The starting design is a 66-residue minibinder set against a DUF2750 domain-containing protein from Wohlfahrtiimonas. Every structure and binding effect described here comes from computation, not experiment.

Target sequence: MDQLQILQPFSDWVSDVLVDIPDETVAYVFNIYEENDAYLVDITGTSTFDASCEDWTDDINWDSGNEMFIIPKENFEGDWEEIHDAIAEALEALMDAEGELADALCDSDAVAVGFIDGELEIIWQEE

Starting binder sequence: QSYFEDYISEESLRLIRRYLALRSELRRYPLDSPEGREIIRQLERVIEQMEEQGFRFPGRKYPWQR

Modelled complex:
Amino acid sequence: MDQLQILQPFSDWVSDVLVDIPDETVAYVFNIYEENDAYLVDITGTSTFDASCEDWTDDINWDSGNEMFIIPKENFEGDWEEIHDAIAEALEALMDAEGELADALCDSDAVAVGFIDGELEIIWQEE
Amino acid sequence: QSYFEDYISEESLRLIRRYLALRSELRRYPLDSPEGREIIRQLERVIEQMEEQGFRFPGRKYPWQR
Repeated sequence: MDQLQILQPFSDWVSDVLVDIPDETVAYVFNIYEENDAYLVDITGTSTFDASCEDWTDDINWDSGNEMFIIPKENFEGDWEEIHDAIAEALEALMDAEGELADALCDSDAVAVGFIDGELEIIWQEE
Repeated sequence: QSYFEDYISEESLRLIRRYLALRSELRRYPLDSPEGREIIRQLERVIEQMEEQGFRFPGRKYPWQR
């Protein structure tokens, strides 16, 4: 498991797909999917945010489409918890960087990560 | 032809798109309405179809199950 090897491809992918965001989008969810041979990630943008619940994750007004980020299981040692943590750490590092991509994500109410059938983790929230 | 085609099928991509569309549509109706109940049924079928494609859902709950 090597988050440093993931960070640059992950950042490149986010830069490629985080385009044409509606003005009404206020939060992002990085959705993780487990498939037999890989983990997959896409992004949804939402028009609402409410830290007290997860209902806002359904208020989808934008998504990253079919260009998913793919992590083959043969390239990653660990279970679903470790992949969740690896994506969250990569995203945190991306948002701590300087640049337009970090600025775009930080110009939101919140950014979250989670498997679609699991617990949502808010990794960044505007105060 | 790329390595990414080896890891996700066109059908899996279609199912993900349908899942997200149904999630978004569900928010527009009360869960106990006829429209809400039908969308939940479709979401449950999409989840089953995704499992048939090899997706795994070891977690717990979906938003519509509270």

The binder's first helix rests on the target's Ile70 and Pro72. Its second helix runs from Met68 to an acidic stretch that includes Asp55, Asp58, Asp59 and Asp63. Beyond the third helix, a long binder loop forms backbone hydrogen bonds with the target's Glu34, Asn36 and Asp117. The best design so far serves as the baseline for each variant.

Tyr62 to Phe, in the long loop, gives a predicted gain. The tyrosine lies against the target's Asp117, while phenylalanine also reaches Ile116. Dropping the hydroxyl probably lets the ring settle against that nonpolar side chain. This variant becomes the baseline.

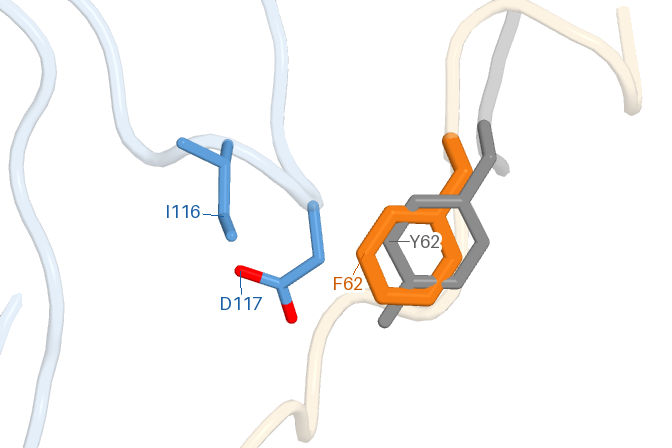
Tyr62 to Phe beside the target's Ile116 and Asp117, with the old side chain gray, the new one orange and target residues blue. Dashes in these pictures mark polar contacts in a single prediction; the description keeps to bonds found in a majority of the models.

Lys61 to Asn leaves predicted binding about the same. A salt bridge to the target's Glu119 goes, but the backbone hydrogen bond to Asp117 stays, suggesting that the charge adds little. The baseline keeps lysine.

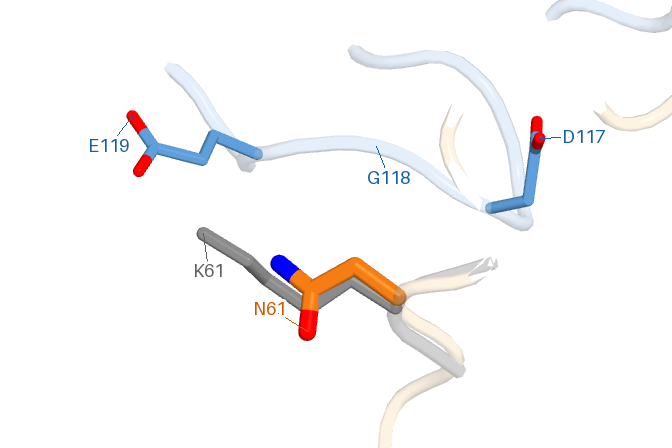
Lys61 to Asn, with the target's Asp117, Gly118 and Glu119.

Combining Tyr19 to Ile, Gln53 to Tyr and Phe55 to Asp brings a large predicted loss. The variant cannot be placed reliably on the target, so its contacts are unknown. In the baseline, Tyr19 meets the target's Ile116, Gln53 grazes Glu35, and Phe55 covers Tyr33 and Leu40. Putting a negative charge on that hydrophobic patch is a plausible cause, though no edit is isolated.

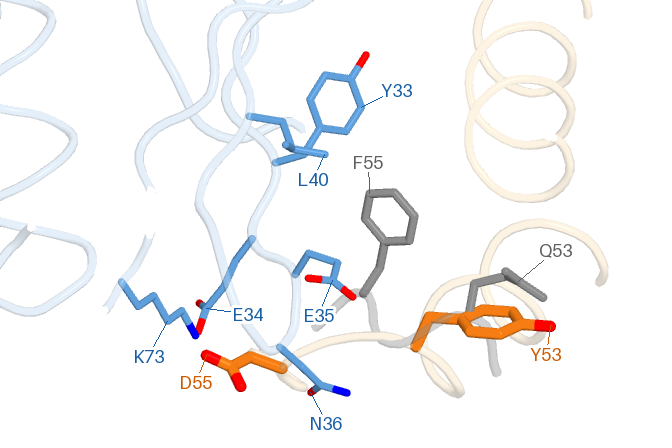
Phe55 to Asp and Gln53 to Tyr, overlaid on the baseline's pose near the target's Tyr33, Glu35 and Leu40.

Phe4 to Leu, Arg56 to Lys and Lys61 to Asn together make no clear difference. Leu4 still touches the target's Ile70. Lys56 preserves the bonds to Glu34 and Asn36 and avoids arginine's close approach to the positive Lys73, without evident benefit. The baseline stands.

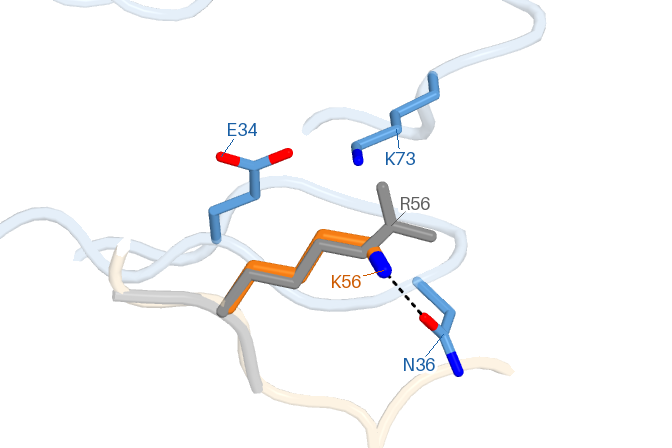
Arg56 to Lys, with the target's Glu34, Asn36 and Lys73.

Ser24 to Tyr, in the second helix, is predicted to be neutral. Serine hardly reaches the target, whereas tyrosine lies along Ile60 and Asn61 and hydrogen-bonds to Asp63. However, the binder's Phe4 and Tyr7 lose touch with Ile70, which may cancel the benefit. Serine stays.

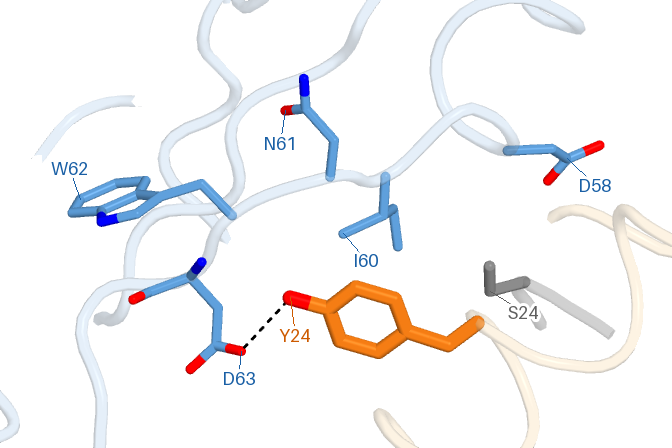
Ser24 to Tyr, with the target's Ile60, Asn61 and Asp63.

With Tyr3 to Trp, Phe4 to Met and Arg27 to Lys, the prediction again holds level. Trp3 and Met4 both contact the target's Ile70, and Lys27 keeps the salt bridge to Asp59 while letting go of Asp55. Similar chemistry seems to do a similar job, and none of these edits is adopted.

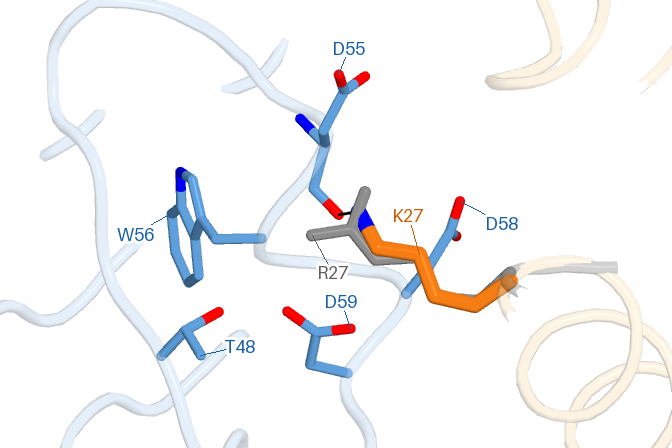
Arg27 to Lys, with the target's Asp55, Asp58 and Asp59.

A large predicted loss follows from Leu13 to Glu, Arg17 to Ser and Arg23 to Lys, all in the second helix. Glu13 hydrogen-bonds to the target's Asn66 but gives up leucine's contact with Met68. Ser17 loses arginine's salt bridges to Asp42 and Asp63. Lys23 retains the bridge to Asp58 and adds one to Asp117, but drops the hydrogen bond to Thr57. Making the helix less positive against an acidic surface probably contributes, though blame cannot be divided among the edits.

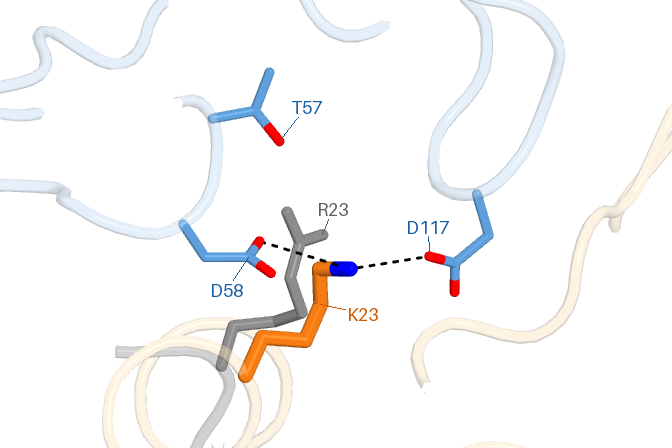
Arg23 to Lys, with the target's Thr57, Asp58 and Asp117.

Leu13 to Met, Leu20 to Phe and Phe57 to Met yield neither a predicted gain nor a loss. Met13 leaves the target's Met68, Phe20 trades Thr44 for Ile60, and Met57 still lies on Ile116 and Asp117. The binder also shifts, pulling its Tyr7 away from Ile70 and Pro72. These hydrophobic swaps appear only to rearrange the interface, and the baseline is retained.

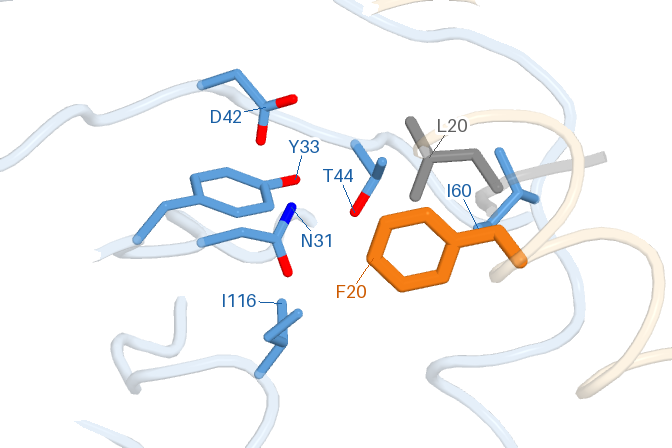
Leu20 to Phe, with the target's Asp42, Thr44 and Ile60.

On its own, Phe55 to Met causes a predicted loss. Methionine keeps contact with the target's Tyr33 but lies toward Glu35 instead of Leu40. The flat ring probably covers this hydrophobic patch better than a flexible chain does.

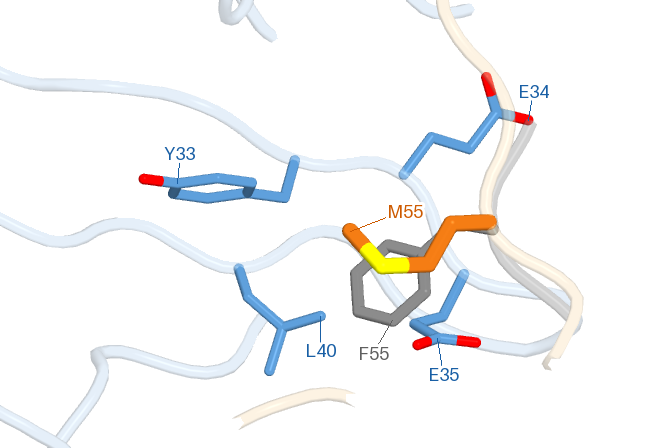
Phe55 to Met, with the target's Tyr33, Glu35 and Leu40.

Leu20 to Lys, Gln49 to Ala and Phe55 to Met together produce a predicted gain. Leu20 touches only the target's Thr44, while lysine runs its hydrocarbon stem along Thr44 and Ile60 and forms salt bridges with Asp42 and Asp63. Position 49, in the third helix, has no lasting target contact before or after, and Met55 again meets Tyr33 and Glu35. Since Met55 alone is unfavorable, Lys20 is the likeliest source of the gain, although it is not tested separately. All three edits enter the baseline.

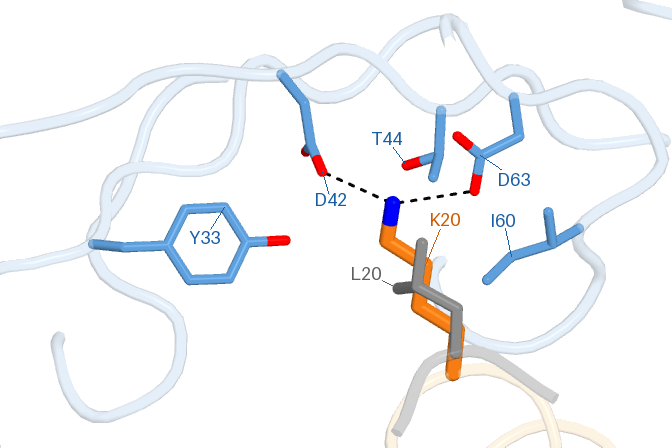
Leu20 to Lys, with the target's Asp42, Thr44, Ile60 and Asp63.

Phe57 to Trp results in a predicted loss. Phenylalanine contacts the target's Ile116 and Asp117, but tryptophan keeps only Ile116, and the backbone of the binder's Gly59 loses its hydrogen bond to Asp117. The larger ring may push the loop out of position, so phenylalanine remains.

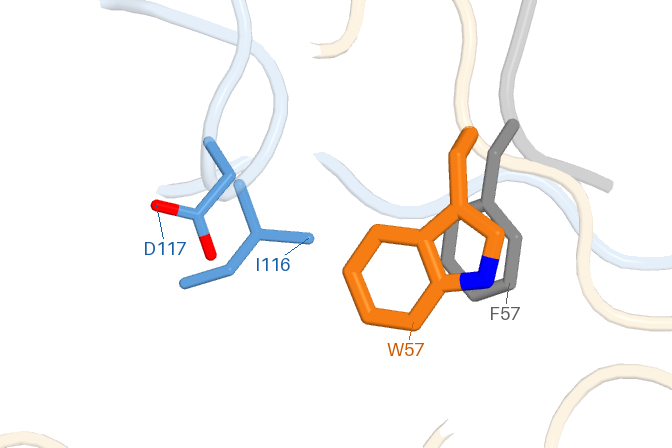
Phe57 to Trp, with the target's Ile116 and Asp117.

Lys61 to Asn, now on the newer baseline, has no appreciable predicted effect. Here either residue offers just a backbone hydrogen bond to the target's Asp117, so the side chain appears to matter little. Lysine is kept.

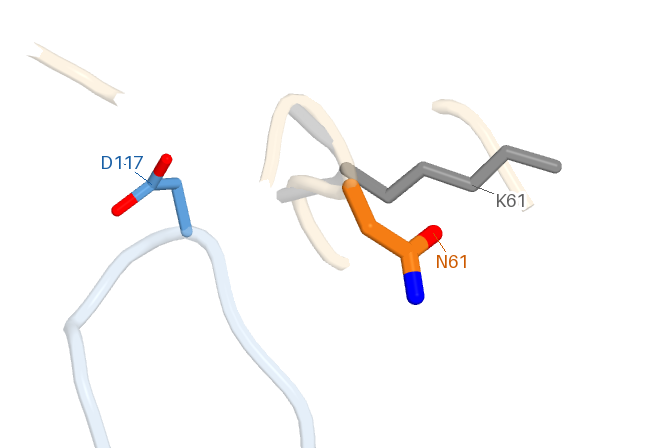
Lys61 to Asn beside the target's Asp117.

For Tyr7 to Trp, in the first helix, the prediction is essentially unchanged. Both rings sit against the target's Asp37, Ala38, Ile70 and Pro72. The larger one finds no new partner, and tyrosine stays.

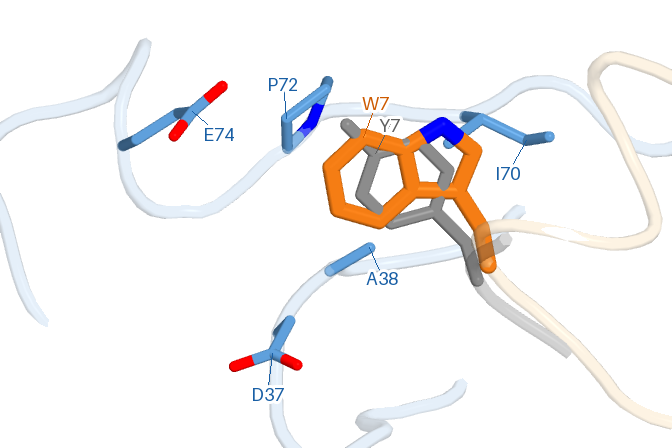
Tyr7 to Trp, with the target's Asp37, Ala38, Ile70 and Pro72.

Arg17 to Lys, Phe57 to Lys and Phe62 to Trp add up to a large predicted loss. Lys17 loses arginine's hydrogen bond to the target's Asn66. Lys57 leaves Ile116 and only brushes Glu34 and Asp117, while Trp62 keeps phenylalanine's contacts. Uncovering Ile116 and removing Arg17 are both plausible causes, but this variant cannot separate them.

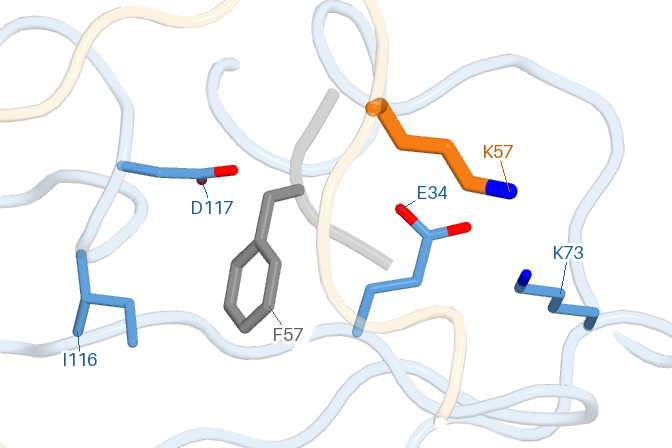
Phe57 to Lys, with the target's Glu34, Ile116 and Asp117.

Phe4 to Arg, Gln53 to Leu and Gly59 to Glu come out about even with the baseline. Arg4 holds on to the target's Ile70 and exchanges contact with Glu67 and Met68 for a hydrogen bond to the Asn66 backbone. Leu53, like glutamine, only skims Glu35. Glu59 preserves the backbone bond to Asp117 and reaches Trp80, but the binder's Pro58 slips off Phe115. These trades may balance, and none is carried forward.

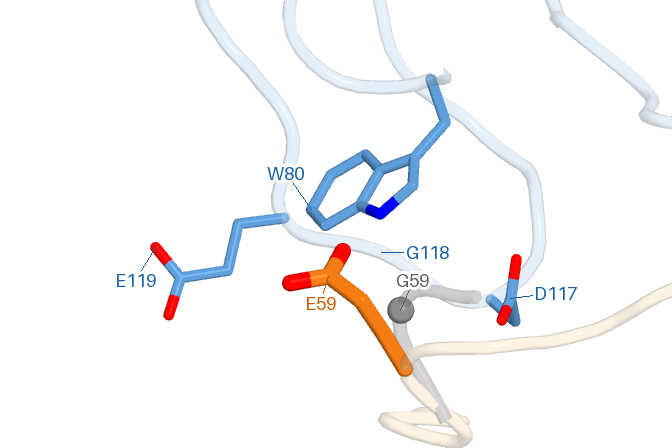
Gly59 to Glu, with the target's Trp80, Asp117 and Gly118.

Arg56 to Gln makes little predicted difference and is not kept. Glutamine maintains the backbone pairing with the target's Glu34 and the hydrogen bond to Asn36, so a positive charge seems unnecessary here.

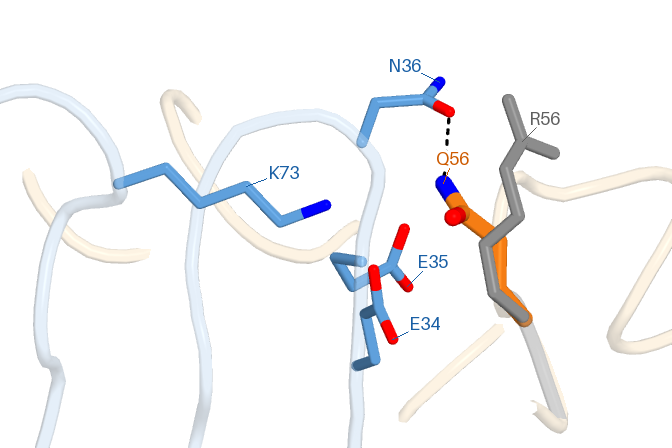
Arg56 to Gln, with the target's Glu34, Asn36 and Lys73.

The best design overall carries Leu20 to Lys, Gln49 to Ala, Phe55 to Met and Tyr62 to Phe. It shows a large predicted gain over the start, and its interface is modelled with confidence.

Final binder sequence: QSYFEDYISEESLRLIRRYKALRSELRRYPLDSPEGREIIRQLERVIEAMEEQGMRFPGRKFPWQR

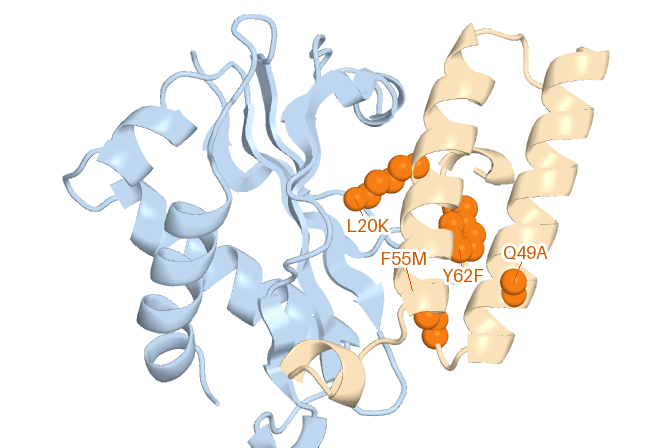
The final complex, with the target pale blue, the binder pale orange and the side chains that differ from the start as orange spheres.

Against this target, the predictions favor a positively charged second helix. Binder Lys20 suits a site where Thr44 and Ile60 adjoin Asp42 and Asp63, while Arg23 and Arg27 pair with other aspartates. Arg17 is best kept, since both variants that replace it fare badly, albeit alongside other edits.

They also favor hydrophobic cover for the target's nonpolar spots: an aromatic ring at binder position 7 against Ile70 and Pro72, a nonpolar side chain at 13 near Met68, and phenylalanines at 57 and 62 against Ile116. At 55, phenylalanine does better than methionine in the direct comparison, even though the final design carries methionine. The long loop should keep its backbone bonds to Glu34, Asn36 and Asp117, while positions 4, 56 and 61 tolerate other side chains. The predictions argue against tryptophan at 57 and, less certainly, against acidic residues at 13 or 55 and lysine at 57.